Mutating a nanobody against a bacterial guanylyltransferase

The target is a probable molybdenum cofactor guanylyltransferase from bacteria, and the sequence used may be one domain of it. The site combines loops and short helical stretches near the C-terminus with a loop near the N-terminus and a segment from the middle of the chain. The binder is a 122-residue nanobody (VHH).

Target sequence: MRVSLQSLSRANNPSPQPSPLQEGERRNSCCKLTAVLLAGGESRRMGRDKATIIIRGKPLWEHQLEKLRTLEPEQLFVSARIDPSWRPGDVHFVADTAPSRGPLSGLAASIGRTTTSHLLALAVDMPWMSKTYLEFLCAQIESGCGVVPKIGDRAEPLAAIYPREANGDFRNVLTGADFSLQPLVRRLVDTEKLREISVTEEEQKLFWNVNELSDLTAL

Starting nanobody: QVQLQESGGGSVQAGGSLKLSCAASGRIFSDDVLGWFRQAPGQDREFVATILGEDYTKYADSVKGRFTISRDNAKNTGYLQMNSLKPEDTAVYYCAAVILLDWDTGESKTYWGQGTQVTVSS

The two are predicted to dock like this:
Amino acid sequence: MRVSLQSLSRANNPSPQPSPLQEGERRNSCCKLTAVLLAGGESRRMGRDKATIIIRGKPLWEHQLEKLRTLEPEQLFVSARIDPSWRPGDVHFVADTAPSRGPLSGLAASIGRTTTSHLLALAVDMPWMSKTYLEFLCAQIESGCGVVPKIGDRAEPLAAIYPREANGDFRNVLTGADFSLQPLVRRLVDTEKLREISVTEEEQKLFWNVNELSDLTAL
Amino acid sequence: QVQLQESGGGSVQAGGSLKLSCAASGRIFSDDVLGWFRQAPGQDREFVATILGEDYTKYADSVKGRFTISRDNAKNTGYLQMNSLKPEDTAVYYCAAVILLDWDTGESKTYWGQGTQVTVSS
Repeated sequence: MRVSLQSLSRANNPSPQPSPLQEGERRNSCCKLTAVLLAGGESRRMGRDKATIIIRGKPLWEHQLEKLRTLEPEQLFVSARIDPSWRPGDVHFVADTAPSRGPLSGLAASIGRTTTSHLLALAVDMPWMSKTYLEFLCAQIESGCGVVPKIGDRAEPLAAIYPREANGDFRNVLTGADFSLQPLVRRLVDTEKLREISVTEEEQKLFWNVNELSDLTAL
Repeated sequence: QVQLQESGGGSVQAGGSLKLSCAASGRIFSDDVLGWFRQAPGQDREFVATILGEDYTKYADSVKGRFTISRDNAKNTGYLQMNSLKPEDTAVYYCAAVILLDWDTGESKTYWGQGTQVTVSS
């Protein structure tokens, strides 16, 4: 059993390394972004909203919104169960779809209110996610197709860009019995609404979150 | 280059207390991540406690309620207050820090101390 030469002729060649991100690339000028900060999934073990953790002199929610603002989105949302007291007045609140189904509810509500071609999602509890990596993701989108980072076999759906066309897929999962994001992401990839982007070993720490800090001994 | 130096280890009877310190040299502790880990002979290094920013803490279940992690940024020092010590807490304790070198790119570096011995006798 051998792969035929016809199969090899259809294989993707490794693309050249892209040039450094540059403002004004014509092919991206038609794709418009909405951004959402996913602030749901509150943990009350310390009696504090994780979004208010002070890092480098500022609360985490402020750091994360600053990163999103550098992308110059046409709409900027904060998604949570309850309107956070810290939400700036120029950022729209998006309530999770009731009953709340974790991060899926926040994503579904946000994509349903998205008026642009794409929605960029960022979890509030990924403090090491960088502006540069988010810009890299933005450079990878195309009409009708978003991007999702992948570490090993698992997608990172809470730091990803979704096409507006995925709205129906999000709504369908909310009406079902399984609210897992991994199967939804797999379906979006299989139907060409998402493209997977491999996360390098050096990039993996960008995706660490406050709930996983005990894994400092891991890569 | 940042160097981490643990101190405050030693021997204590069960039920006793110790306070470990982790002093950083050549760098000011920021509101980055500081952690404590321990390793008993013949075992893997295990998580004990972390602090993110000023006061966001997480503890291993085995030490929760007995140990308290803290930091004093003015002294460039982290602490682990260990109360109600048990023989099972006997280990070499390591301080670790993750320092963000560039917030815009996410470049960071992890530093480890050399460890300090804690021995809890029955």

Every structure and outcome here is a computed prediction, and binding has not been measured. Residues are numbered sequentially along each chain, not by an antibody scheme. Each round mutates the best design so far, initially the starting nanobody, and is compared with it.

Round 1. The first mutation is glutamate 54 to phenylalanine, in CDR2, where the glutamate rests against the target's Ile54. The modelled interface deteriorates, and the mutation is dropped. The variant cannot be placed with confidence, so its contacts are unknown. A ring beside an isoleucine looks reasonable, but this position may be exposed enough to prefer a flexible, polar side chain.

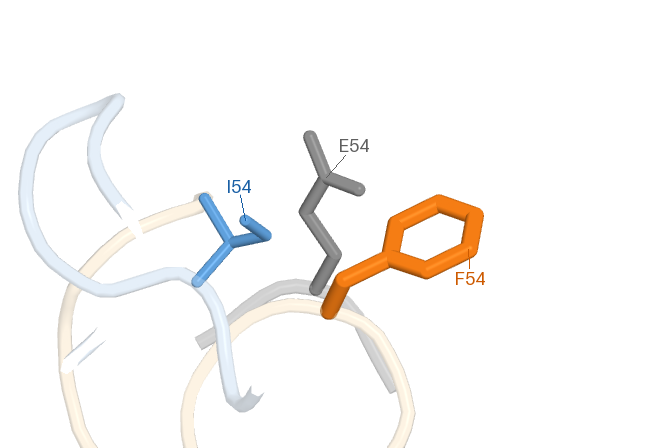
Glutamate 54 to phenylalanine beside the target's Ile54, with the old side chain in gray, the new one in orange and target residues in blue. Each close-up shows one of several predicted models, with close polar atoms joined by dashes; a bond that most other predictions lack is treated as absent in the text.

Round 2. In CDR3, the change is glycine 106 to serine. The glycine only grazes the target's Trp128, Ser130, Lys205 and Leu206. With serine the modelled interface deteriorates, so glycine stays. No dependable binding arrangement emerges. There may be little room for a side chain, or the loop may need backbone angles that glycine adopts most easily.

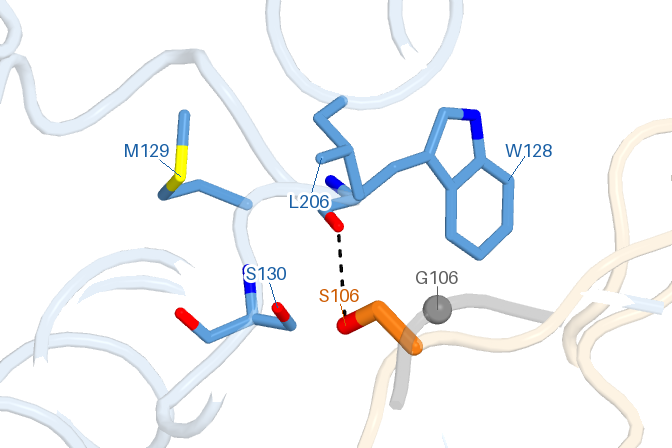
Glycine 106 to serine, with the target's Trp128, Met129, Ser130 and Leu206.

Round 3. Next comes tyrosine 56 to glutamine, at a CDR2 position whose ring lies against the target's Lys50, Ile53 and Val210. The modelled interface deteriorates sharply, the nanobody's position becomes uncertain, and tyrosine is kept. Glutamine can form hydrogen bonds, but it probably cannot replace a broad aromatic face covering these largely aliphatic side chains.

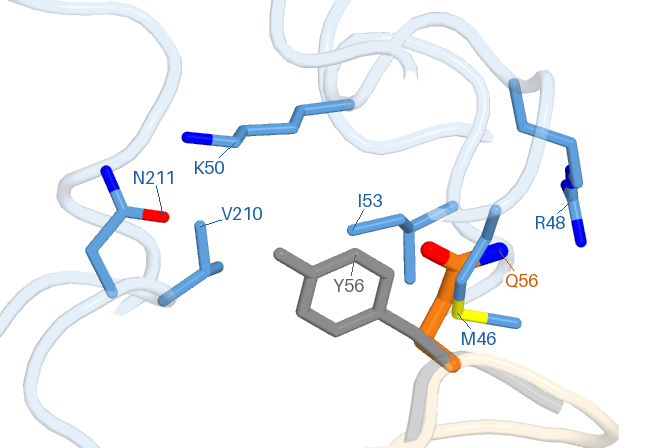
Tyrosine 56 to glutamine, overlaid on the earlier design's pose, with the target's Met46, Arg48, Lys50, Ile53, Val210 and Asn211.

Round 4. The mutation is aspartate 104 to leucine, in CDR3. The aspartate's backbone hydrogen-bonds to the target's Thr132. A large deterioration of the modelled interface follows, and leucine is discarded. The variant has no reliable placement. Leucine could make the same backbone bonds, so the contacts do not explain the loss; aspartate may help shape the loop that presents them.

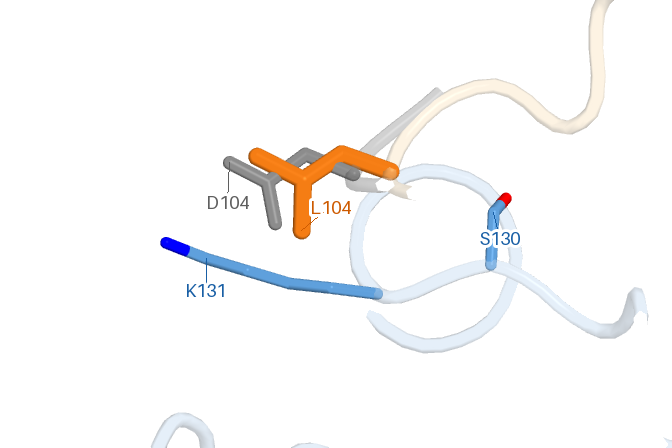
Aspartate 104 to leucine, near the target's Ser130 and Lys131.

Round 5. Two CDR2 mutations come together, aspartate 55 to proline and tyrosine 56 to asparagine. The aspartate forms a salt bridge with the target's Arg48, while the tyrosine covers Lys50, Ile53 and Val210. The modelled interface deteriorates, and neither is adopted. The prediction settles on no clear arrangement. Losing the charge, stiffening the loop and removing the ring could each contribute.

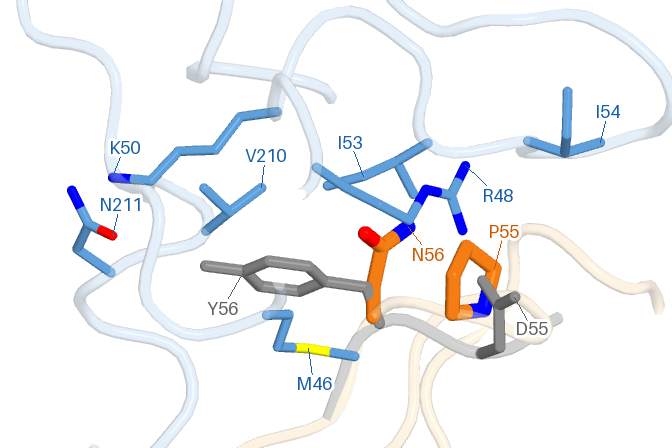
Aspartate 55 to proline and tyrosine 56 to asparagine, overlaid on the earlier design's pose, with target residues including Arg48, Lys50, Ile53 and Val210.

Round 6. This round pairs tyrosine 56 to leucine with threonine 57 to valine, both in CDR2. The tyrosine meets the same target patch as before, and the threonine has no consistent contact. Together they make the modelled interface deteriorate and are set aside. Placement is again uncertain. Hydrophobicity alone may not substitute for the tyrosine ring, although the valine could share responsibility.

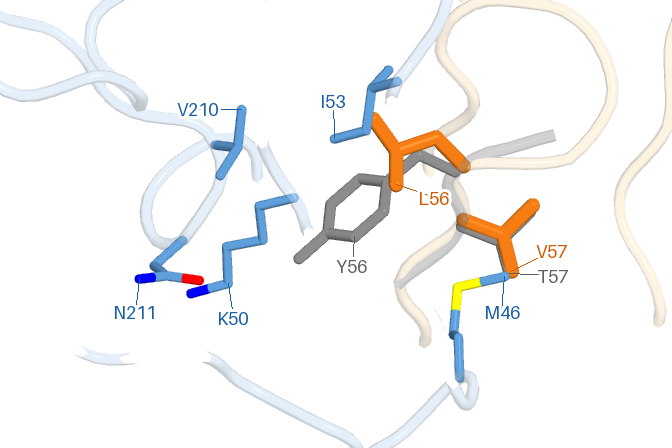
Tyrosine 56 to leucine and threonine 57 to valine, overlaid on the earlier design's pose, with the target's Met46, Lys50, Ile53, Val210 and Asn211.

Round 7. CDR3 receives leucine 100 to phenylalanine and aspartate 104 to tyrosine. The leucine touches the target's Trp128 and hydrogen-bonds through its backbone to Arg56, while the aspartate's backbone bonds to Thr132. The modelled interface deteriorates severely, so the starting design stands. No trustworthy contacts can be read. Round 4 makes the loss of aspartate a plausible cause, but the two effects are not separated.

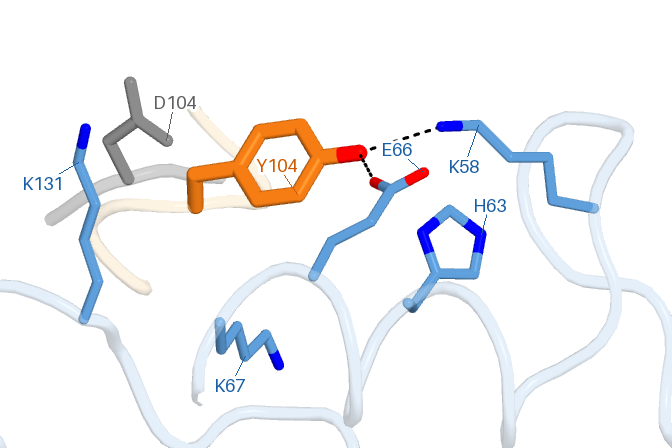
Aspartate 104 to tyrosine, with the target's Lys58, His63, Glu66, Lys67 and Lys131.

Round 8. Leucine 100 to tyrosine is tested alone, again replacing the residue that meets the target's Trp128 and Arg56. The modelled interface holds about level, and leucine is retained. Tyrosine still lies against Trp128, the backbone bond to Arg56 disappears, and the binder's Asp104 now touches the target's Lys131. An aromatic ring appears to fit at position 100 without offering an advantage.

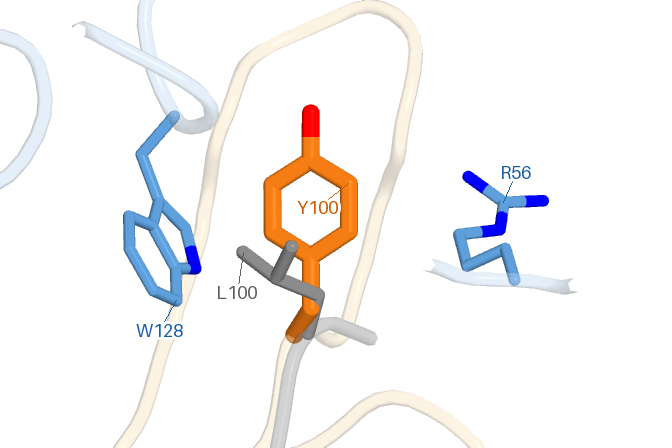
Leucine 100 to tyrosine, beside the target's Arg56 and Trp128.

Round 9. The mutations are valine 98 to arginine and threonine 110 to arginine, both in CDR3. The valine sits against the target's Trp128 and Leu216, and the threonine makes no lasting contact. The modelled interface improves greatly, and this becomes the best design so far. Arg98 keeps the valine's contacts, reaches Lys205, and hydrogen-bonds to the target backbone at Leu213, Asp215 and Ala218. Arg110 bonds to the backbone at Leu216 and Thr217. The nanobody shifts: its Asp31 gains a backbone bond to Trp128, while its Phe47 leaves Ser214 and its Leu52 leaves Leu213. Arginine's long reach and many hydrogen-bond donors probably suit the backbone carbonyls of the target's tail, though neither mutation can be credited alone.

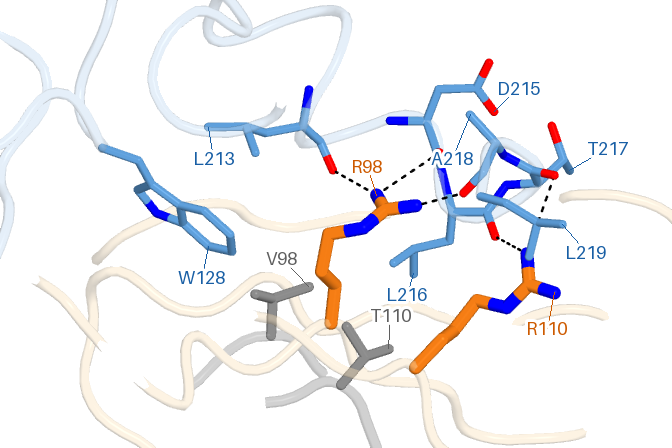
Valine 98 to arginine and threonine 110 to arginine, with the target's Trp128, Leu213 and Asp215 through Leu219.

Round 10. On this new background, arginine 98 to leucine accompanies glycine 106 to isoleucine. The arginine touches the target's Trp128, Lys205 and Leu216 and bonds to the tail, while the glycine brushes Glu202, Lys205 and Leu206. The modelled interface deteriorates markedly, and both are rejected. Leu98 still meets Trp128 and Leu216 but cannot make arginine's hydrogen bonds. Ile106 presses against Glu202, Glu203 and Leu206, and the binder's Asp31 and Asp104 lose bonds to Trp128 and Thr132, respectively. Weaker anchoring of the tail or crowding at position 106 could be responsible.

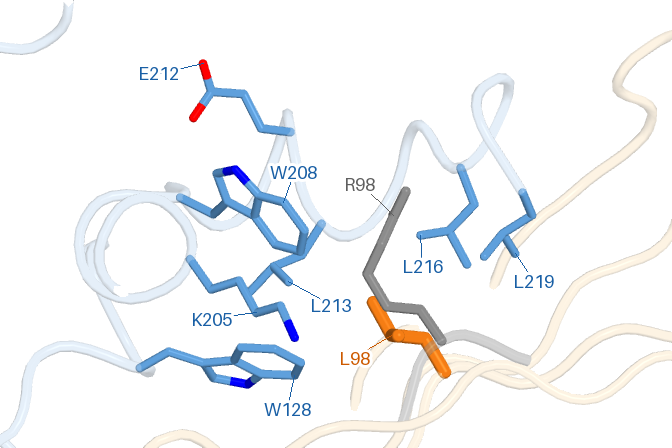
Arginine 98 to leucine, among target residues including Trp128, Lys205, Leu213 and Leu216.

Round 11. Glycine 35 to valine, in CDR1, is combined with isoleucine 99 to valine, in CDR3. The glycine just reaches the target's Leu216, and the isoleucine lightly touches Trp128. The result is a steep deterioration of the modelled interface, and the pair is dropped. Neither valine keeps a stable target contact. The nanobody shifts, with its Val33 leaving Ser214 and Leu216 and its Trp103 meeting His63. The mutations may act indirectly, by altering how the binding loops are supported.

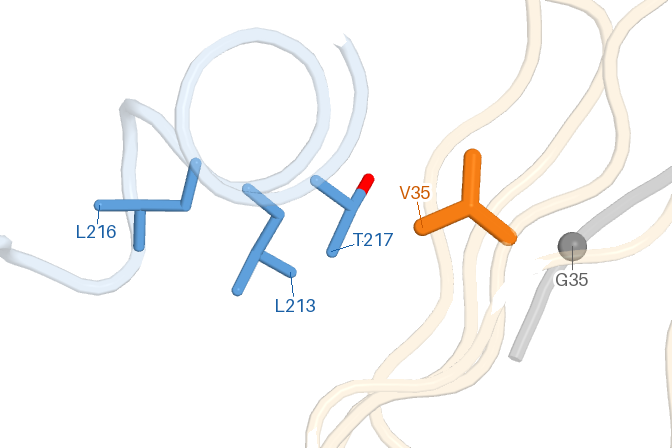
Glycine 35 to valine, with the target's Leu213, Leu216 and Thr217.

Round 12. The mutation is glutamate 107 to arginine, in CDR3. The glutamate lies against the target's Glu202, putting like charges close together. Here the modelled interface improves, giving a new best design so far. Arg107 keeps that contact and forms a salt bridge with Glu202. Turning repulsion into attraction likely explains the gain, which comes even though the binder's Arg98 now sits near the target's positively charged Lys205.

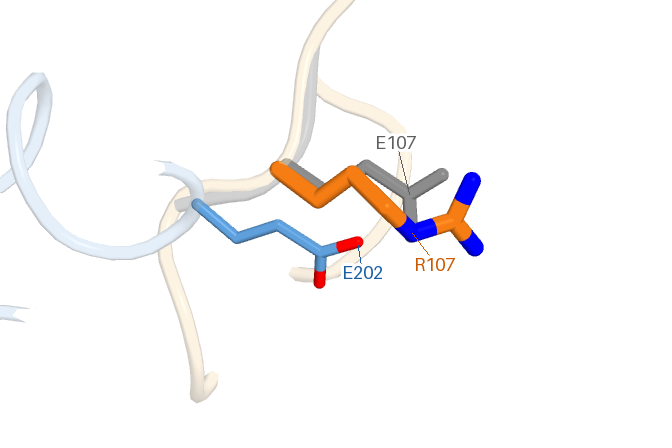
Glutamate 107 to arginine, beside the target's Glu202.

Round 13. Aspartate 102 to asparagine joins glycine 106 to isoleucine in CDR3. The aspartate has no regular target contact, and the glycine skims Trp128, Glu202, Lys205 and Leu206. The modelled interface deteriorates heavily, so neither is carried forward. Asn102 also lacks a steady contact, while Ile106 lodges against Trp128 and Leu206. The binder's Asp31, Glu54 and Asp55 lose hydrogen bonds, suggesting that the disturbance spreads to the other loops.

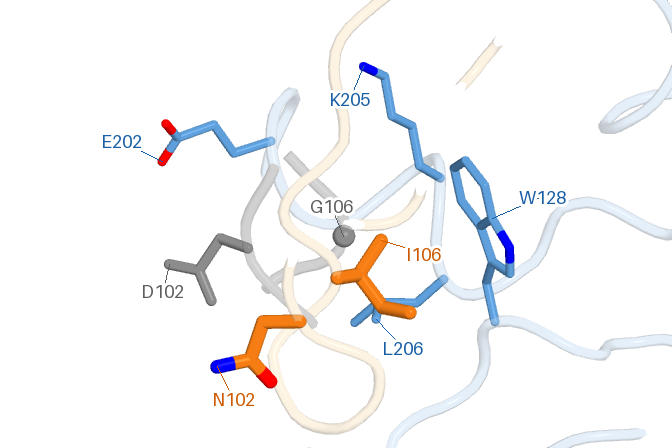
Glycine 106 to isoleucine and aspartate 102 to asparagine, with the target's Trp128, Glu202, Lys205 and Leu206.

Round 14. Glycine 106 to isoleucine is made by itself, at the position that skims the target's Trp128, Glu202, Lys205 and Leu206. Once more the modelled interface deteriorates sharply, and glycine stays. No confident placement is found. Isoleucine alone is enough for a large loss, so rounds 10 and 13 say little about their other mutations. Since serine also did worse, this spot probably needs glycine's small size or backbone freedom.

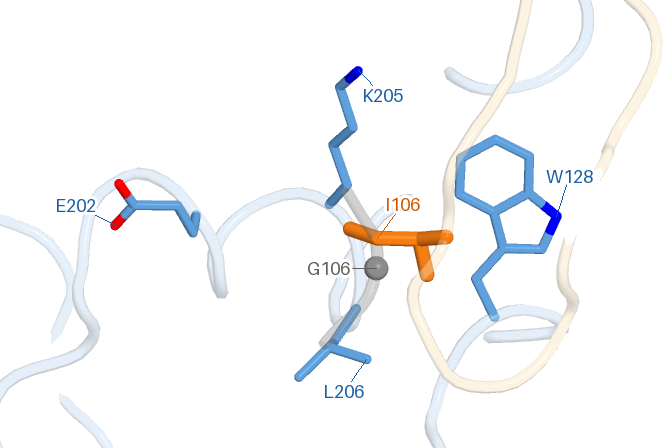
Glycine 106 to isoleucine, with the target's Trp128, Glu202, Lys205 and Leu206.

The overall best is the round 12 design, carrying valine 98 to arginine, glutamate 107 to arginine and threonine 110 to arginine. Its interface is confidently predicted and, in the model, greatly improved over the start.

Final nanobody: QVQLQESGGGSVQAGGSLKLSCAASGRIFSDDVLGWFRQAPGQDREFVATILGEDYTKYADSVKGRFTISRDNAKNTGYLQMNSLKPEDTAVYYCAARILLDWDTGRSKRYWGQGTQVTVSS

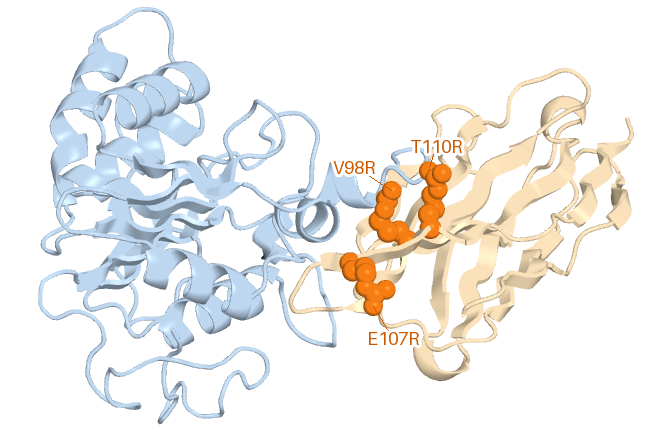
The final complex, with the target in pale blue, the binder in pale orange and the side chains that differ from the start as orange spheres.

For this target, the predictions favor long hydrogen-bond donors directed at the backbone of its tail, from Leu213 to Ala218, supplied jointly by the binder's Arg98 and Arg110. They also favor a positive side chain at binder position 107, facing the target's Glu202. Nonpolar contacts surround these bonds: the binder's Val33 and Phe37 meet Leu216, and Leu100 meets Trp128, where tyrosine does about as well.

The predictions further favor keeping the binder's Tyr56 over the target's Ile53 and Val210, Glu54 beside Ile54, and Asp104 at Thr132. The binder's Asp31 and Asp55 pair with the target's Arg56 and Arg48, respectively, though neither was tested alone. They disfavor a negative charge facing Glu202, a side chain at binder position 106, loss of the ring at 56, bulky replacements at 54 or 104, and the paired valines at 35 and 99.